Engineer: What is the target, and where is the site?

Analyst: The target is CpcD from cyanobacteria, possibly a single domain of it. The site spans several strands and neighbouring loops. Every structure and outcome here is a computed prediction, with no binding measurements behind it.

Engineer: The target sequence is: MQNSSKCTTSYKILTSPSQYQPCHIRVPDLNKPIAAIRSDGKYYSLFKITDDTQQAVQLIKRLSARGEETIITKTVKGYGIWVFEPEAIA

The starting binder, a nanobody, is: DVQLVESGGGLVQPGGSLRLSCVASGFKLEFDLIGWVRQAPGKGLEWVSEIDVFGYTLYADSVKGRFAISRDNAKNTLYLQMNRLKPEDTAVYYCARGEDRRRNFDYAGQGTQVTVSS

The predicted pose of the binder on its target:
């Protein structure tokens, strides 16, 4: 019964740069733009970049436990962890 | 341990140029939002410029067109090229790292003094 929550649907992994677009967004609590990616019409702000796979896994677990919708970008340099910004203004 | 060390400040006449450097250790600059903030005498911190993980740069309106931020990933070093300097640019300049997605700078070095004066 616990295993369905371990098959989390709160994140996805993107391995190709064509799957997302880097951009800048505004959010209501800041007076300047922040770095983000756009994917499938949604905006995700940068949480962390790391080349440590165990750190990336632990961050994804913590973000999922908080109910955050997350994208992981996988490149030759490492992992980008991006969190959905529902109030983003592009 | 995370460490940022600024250098390259000095006394310069109005209209002059300086290049600031910030050497980082304990993390890769290309993995973080990194930028410059400054503090003029008797004032609070003012955001100056930043470069993000994609290499996109942003500038405060007061420095746009005069300052250029860059980084050298092989040397783990951030730069600020400051041209057409004005007395209003006089400040201690700090290299700073943003640790969260909200660009809240949470680590800064000791700073380097820039004085623009006749």
């Amino acid at each position: 019964m616990q295993n369905s929550s371990k098959c989390t649907t709160s994140y996805k992994i993107l391995t190709s740069p064509s799957q997302y677009q880097p951009c800048h967004i505004r959010v209501p609590d800041l007076n300047k733009p922040i770095a983000a990616i756009r994917s499938d019409g949604k905006y995700y702000s940068l949480f962390k970049i790391t080349d440590d796979t165990q750190q990336a896994v632990q961050l994804i677990k913590r973000l999922s436990a908080r109910g955050e919708e997350t994208i992981i970008t996988k490149t030759v340099k490492g992992y980008g962890i991006w969190v959905f910004e529902p109030e983003a203004i592009a | 341990d995370v460490q940022l060390v600024e250098s390259g400040g000095g006394l310069v006449q109005p209209g002059g140029s300086l290049r600031l450097s910030c050497v980082a250790s304990g993390f890769k600059l290309e993995f973080d939002l990194i930028g410059w903030v400054r503090q003029a005498p008797g004032k609070g911190l003012e955001w100056v410029s930043e470069i993000d993980v994609f290499g996109y740069t942003l500038y405060a309106d007061s420095v746009k067109g005069r300052f250029a931020i860059s980084r050298d990933n092989a040397k783990n070093t951030l730069y600020l090229q400051m041209n057409r300097l004005k007395p209003e640019d006089t400040a201690v300049y700090y290299c700073a790292r943003g640790e969260d997605r909200r660009r809240n700078f949470d680590y800064a070095g000791q700073g380097t003094q820039v004085t623009v004066s006749s």

Numbering runs sequentially along each chain. What does V53Y do in the first trial?

Analyst: The modelled interaction gets much weaker, so the parent sequence stays. Binder Val53 rests against target Leu46 and Ile49, whereas the tyrosine variant cannot be placed reliably. The ring is probably too bulky for this hydrophobic spot.

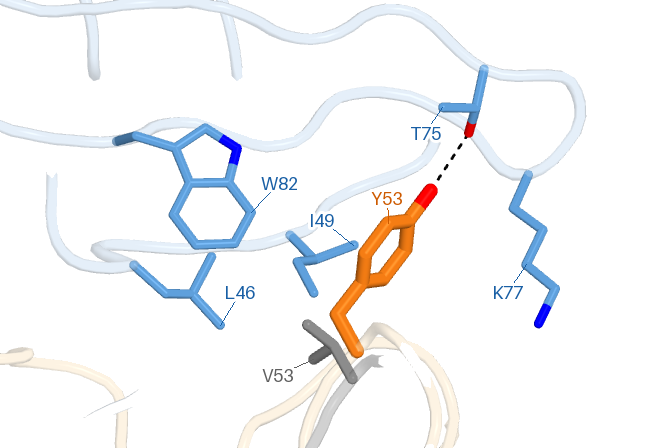
V53Y near target Leu46, Ile49 and Lys77, with the old side chain gray, the new one orange and target residues blue. Here and below, any dashes link polar atoms that lie close in one sampled model; the text follows the consensus of the predictions, so the two can differ.

Engineer: What about E30D/R103G?

Analyst: The modelled interaction strengthens, and this becomes the parent sequence. The shorter Asp30 keeps the binder's salt bridge to target Lys77, which binder Phe31 now also contacts. Binder Gly103 grazes target Lys32, where the arginine has no steady partner. Either mutation could be responsible.

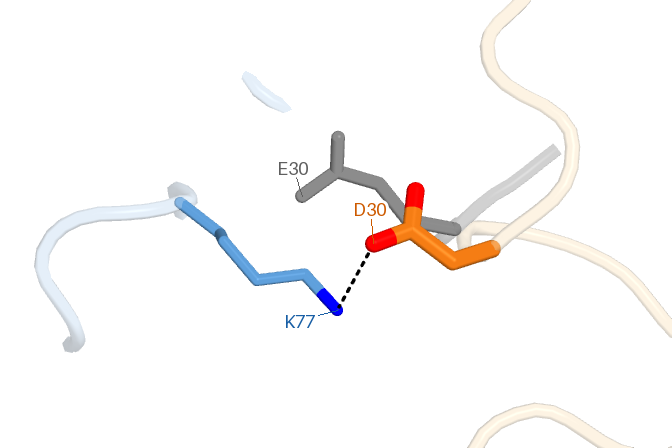
E30D beside target Lys77.

Engineer: And D30E/F31L?

Analyst: Predicted strength is about unchanged, so neither is kept. Binder Glu30 only brushes target Lys77, losing the salt bridge. Binder Leu31 retains target Ile49 and Lys77 but not Asp51, and binder Val53 gains a backbone hydrogen bond with that lysine. These shifts may cancel.

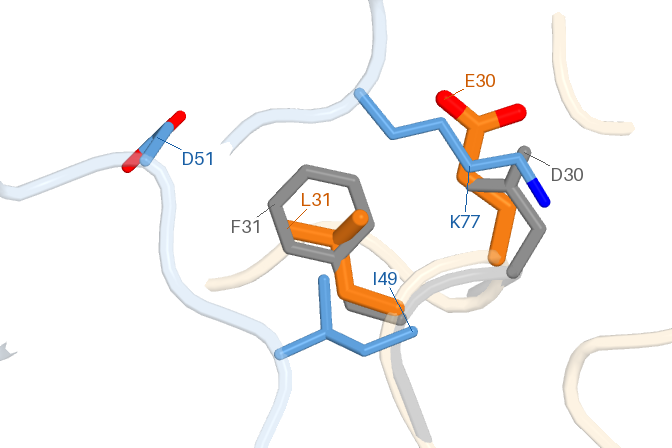
D30E/F31L with target Ile49, Asp51 and Lys77.

Engineer: How does L29I/F31L/D100H fare?

Analyst: It weakens the modelled interaction and is dropped. In the binder, position 29 has no steady contact either way, Leu31 keeps only target Lys77, and His100 skims target Leu46 and Phe47. Binder Val53 gains its backbone bond, but Asp30 loses its salt bridge. The losses may outweigh the gains.

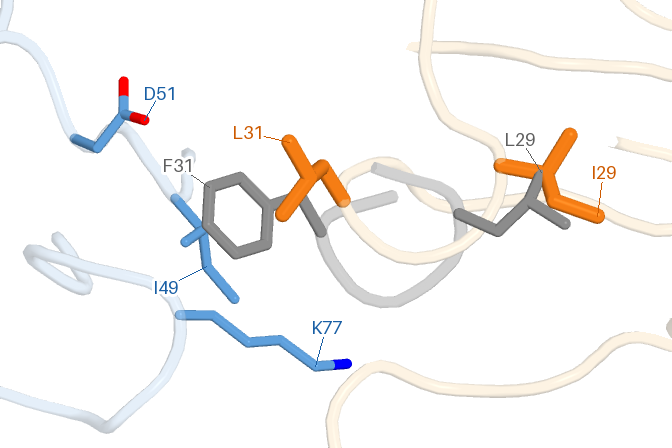
L29I/F31L with target Ile49, Asp51 and Lys77.

Engineer: What happens with D52Y/R101W?

Analyst: The modelled interaction is far weaker, and the parent sequence stands. In the parent, binder Asp52 hydrogen-bonds to target His24, and binder Arg101 bonds to target Ser45 and pairs with Glu85. Large aromatics probably cannot replace those polar links, though the variant has no dependable pose to inspect.

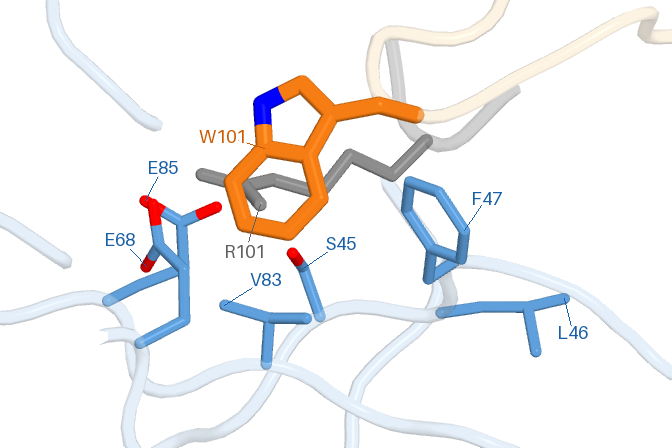
R101W with target Ser45, Phe47, Val83 and Glu85.

Engineer: And F31L/D100H/R102T?

Analyst: This gives a stronger modelled interaction and a new parent sequence. Binder Leu31 lies against target Ile49 and Lys77, and binder His100 meets target Leu46, a contact the aspartate lacks. Binder Thr102 gives up the arginine's salt bridges to target Asp29 and Glu85, but binder Arg101 now reaches both acids and target Leu30, leaving Ser45 and Val83. One arginine may serve this acidic patch better than two competing ones, although no mutation is isolated.

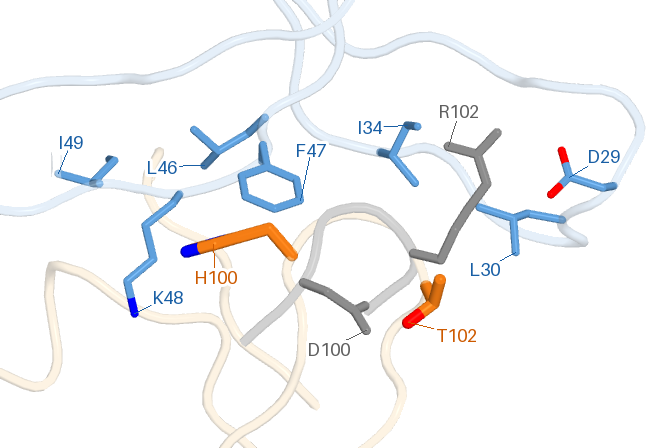
D100H/R102T with target Asp29, Leu30 and Leu46.

Engineer: What does V53M/R101F/T102I do?

Analyst: Predicted binding weakens sharply, so the set is discarded. No reliable pose emerges. Phenylalanine cannot reproduce binder Arg101's salt bridges, and methionine may crowd target Leu46 and Ile49. Binder Thr102 has only a glancing contact with target Leu30 to lose.

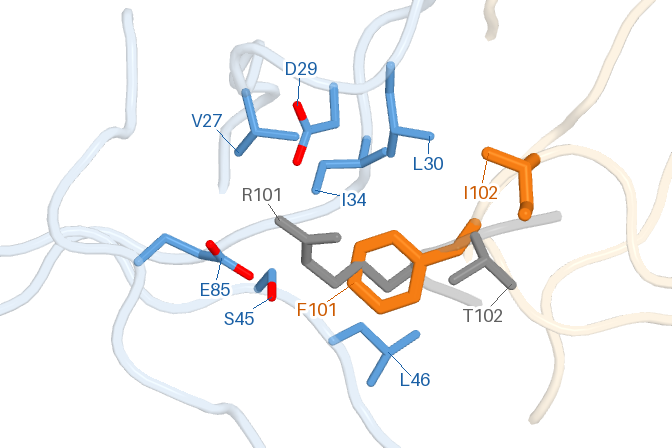
R101F/T102I with target Asp29, Leu30 and Glu85.

Engineer: And L58T alone?

Analyst: The modelled interaction gets weaker, so leucine stays. Binder Leu58 leans on target Lys32 and Pro33, while threonine holds neither, probably being too short and polar. Binder Tyr56 also loses target Pro33, and binder Asp30 its backbone bond with target Lys77.

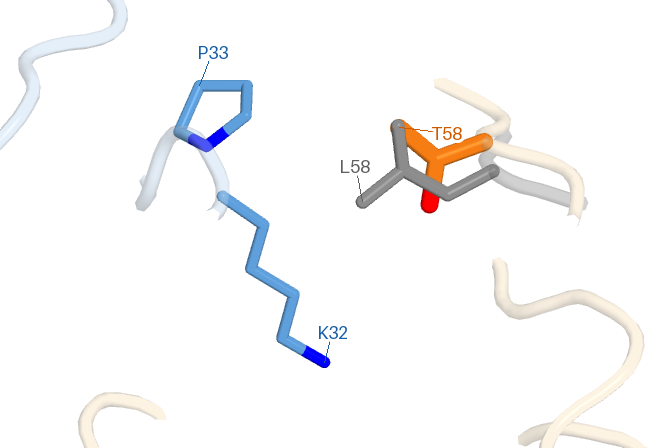
L58T beside target Lys32 and Pro33.

Engineer: How about D30W/H100W?

Analyst: A weaker modelled interaction results, and neither is retained. Binder Trp100 adds target Ile49 to the Leu46 contact, but binder Trp30 merely grazes target Ile49 and Lys77, without the aspartate's backbone bond. Binder Leu31, Tyr56 and Leu58 all lose some packing, suggesting that the large rings shift the fit.

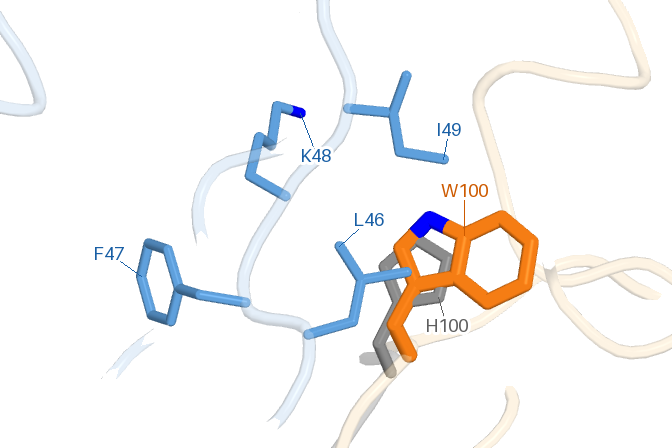
H100W with target Leu46, Phe47, Lys48 and Ile49.

Engineer: What comes of T102R/N104K?

Analyst: The modelled interaction becomes much weaker, leaving the parent sequence in place. Binder Arg102 gains salt bridges to target Asp29 and Glu85, while binder position 104 still has no steady partner. Despite other gains, binder Phe54, Tyr56 and Leu58 lose target His24, Pro33 and Lys32 respectively. New salt bridges apparently need not repay disturbed packing.

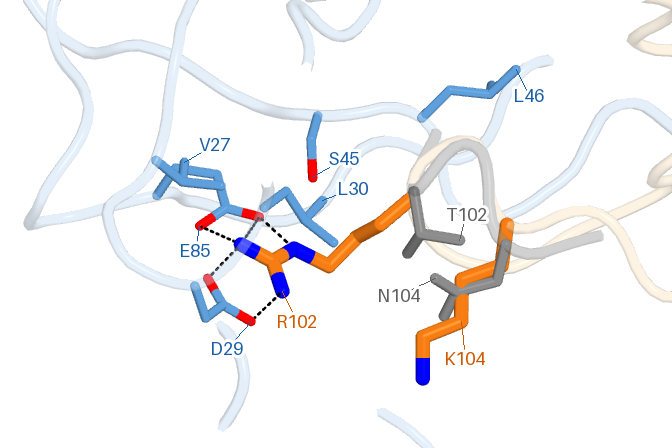
T102R/N104K near target Asp29, Leu46 and Glu85, with the old binder laid onto the new pose.

Engineer: And L31E/L58V/R101K?

Analyst: It greatly weakens the modelled interaction and is not kept. With no trustworthy pose, the reasons are guesses: glutamate puts charge beside target Ile49, valine may fall short of target Pro33, and lysine may not span target Asp29 and Glu85 as arginine does.

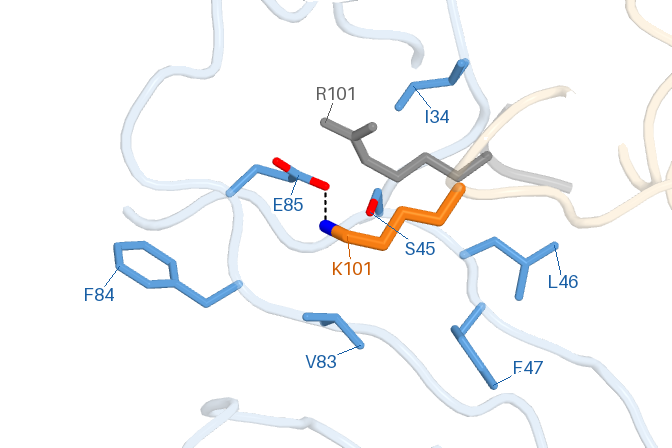
R101K with target Ser45, Leu46, Phe47 and Glu85.

Engineer: What about E50N/V53E?

Analyst: Predicted binding is far weaker, and the parent sequence stays. The variant has no settled placement. Asparagine removes the charge pairing binder Glu50 with target Lys32, and glutamate at binder position 53 would face hydrophobic target Leu46 and Ile49. Either could be costly.

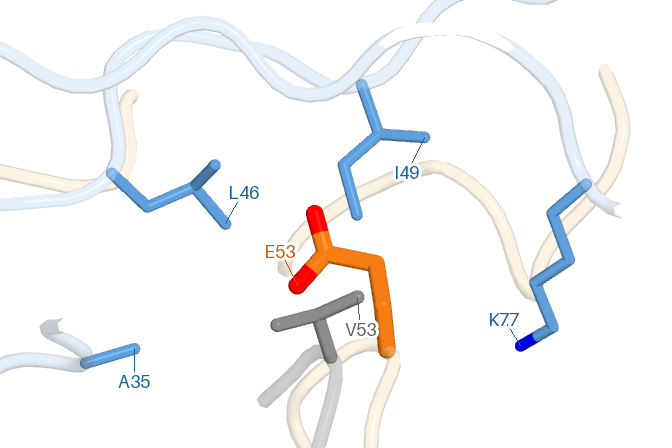
V53E with target Ala35, Leu46, Ile49 and Lys77.

Engineer: How does D30I/R101A/T102D turn out?

Analyst: The modelled interaction weakens greatly, so these are dropped. The pose is uncertain, but alanine removes the binder's charged partner for target Asp29 and Glu85, which the new aspartate may repel. Binder Asp30, backbone-bonded with target Lys77, is replaced too.

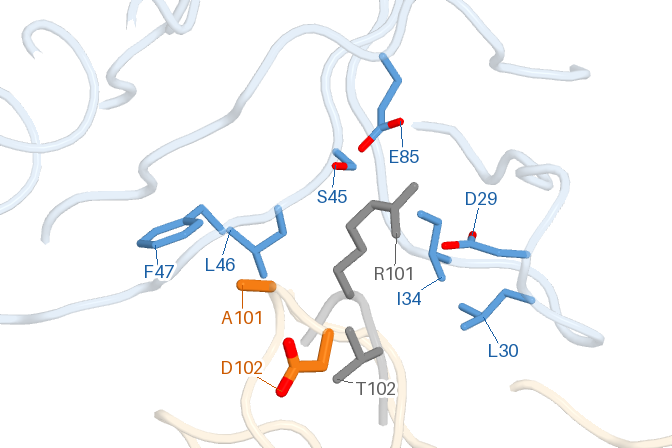
R101A/T102D with target Asp29, Leu30 and Glu85.

Engineer: And D32E?

Analyst: The modelled interaction gets stronger, making this the parent sequence. Binder Asp32 only brushes target Lys48, and the glutamate has no steady contact, so the contacts do not explain the gain.

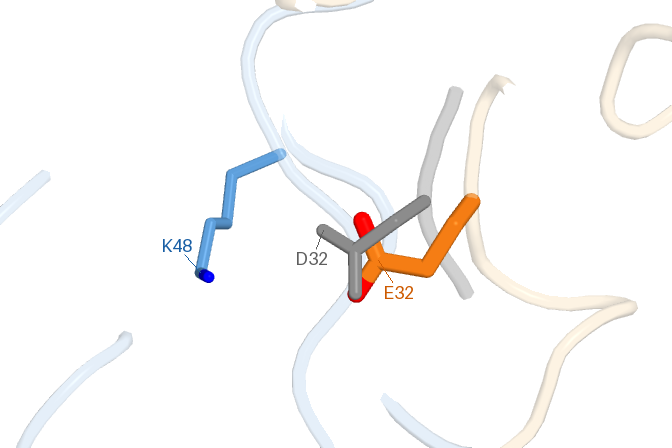
D32E near target Lys48.

Engineer: What does R101N/T102S give?

Analyst: A much weaker modelled interaction, so neither carries forward. Binder Asn101 hydrogen-bonds to target Ser45 and the Leu46 backbone, but the salt bridges are gone, and binder Leu31, Phe54 and Leu58 lose some packing. Binder Ser102 skims target Leu30, as threonine does. Neutral hydrogen bonds seem a poor substitute for charge pairing here.

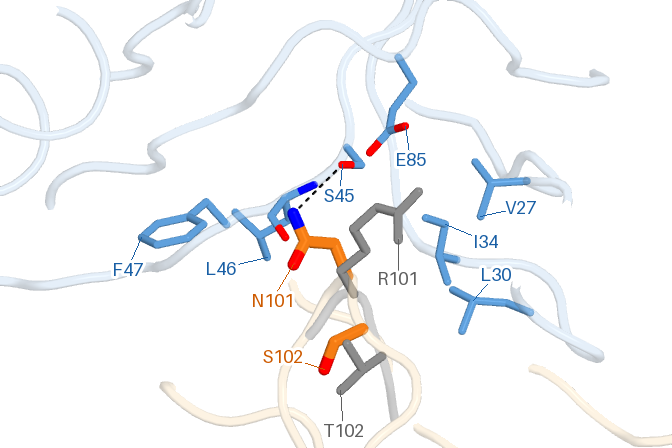
R101N/T102S with target Leu30, Ser45, Leu46 and Glu85.

Engineer: And L29I/L58Y/T102R?

Analyst: Modelled binding gets far weaker, and the parent sequence holds. Binder Tyr58 trades target Lys32 for a hydrogen bond and packing with His24, while binder Ile29 finds no steady partner. Binder Arg102 pairs with target Asp29, but binder Arg101 loses target Leu30 and binder Phe54 loses target His24. The larger residues may displace their neighbours.

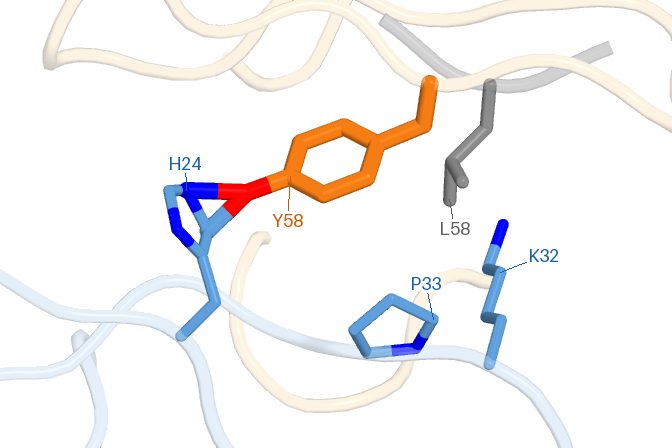
L58Y with target His24, Lys32 and Pro33.

Engineer: What about L31Y/F54I?

Analyst: The modelled interaction is much weaker, so the pair is set aside. Binder Tyr31 adds target Thr50 and a hydrogen bond to the Lys77 backbone. Binder Phe54 covers target Pro22, His24, Ala35 and Trp82, whereas isoleucine reaches only the alanine. Losing the ring is the likelier cause, though this trial does not isolate it.

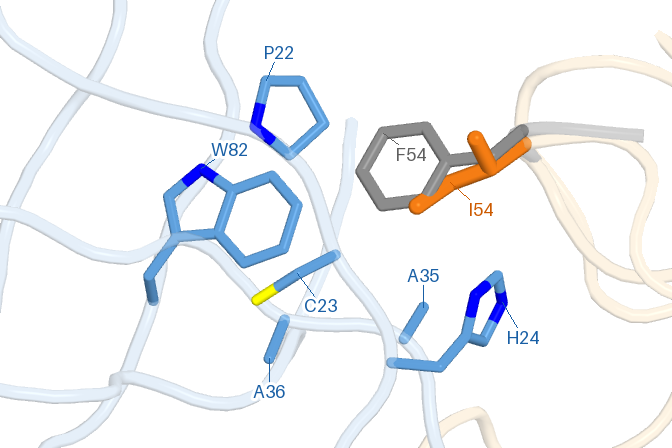
F54I with target Pro22, His24, Ala35 and Trp82.

Engineer: Which design is best overall?

Analyst: The one carrying E30D/F31L/D32E/D100H/R102T/R103G. Its modelled interaction is far stronger than the starting design's, and its interface is predicted with confidence.

Its sequence is: DVQLVESGGGLVQPGGSLRLSCVASGFKLDLELIGWVRQAPGKGLEWVSEIDVFGYTLYADSVKGRFAISRDNAKNTLYLQMNRLKPEDTAVYYCARGEHRTGNFDYAGQGTQVTVSS

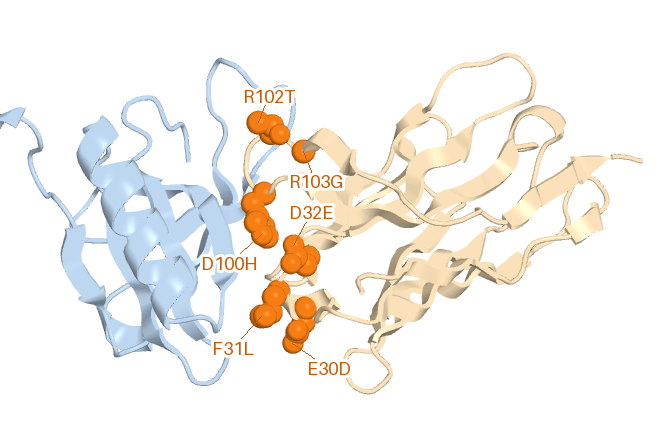
The final complex, with the target pale blue, the binder pale orange and side chains that differ from the start as orange spheres.

Engineer: So what does this target want from a binder?

Analyst: The predictions favor closely fitted hydrophobic side chains on the binder: a compact Val53 against target Leu46 and Ile49, an aromatic Phe54 by target His24 and Trp82, and Leu58 on target Lys32 and Pro33. Binder Leu31, Tyr56 and His100 extend that packing.

They also favor complementary polar groups: binder Arg101 between target Asp29 and Glu85, with a small neutral neighbour at binder position 102, and binder Asp30, Glu50 and Asp52 facing target Lys77, Lys32 and His24 respectively. Glutamate is preferred at binder position 32, for no visible reason.

In the binder, they disfavor bulk or charge at 53, a shorter residue at 58, losing the ring at 54 and replacing Arg101. Of those warnings, only V53Y and L58T rest on single mutations. Added contacts tend not to help when the existing packing is lost with them.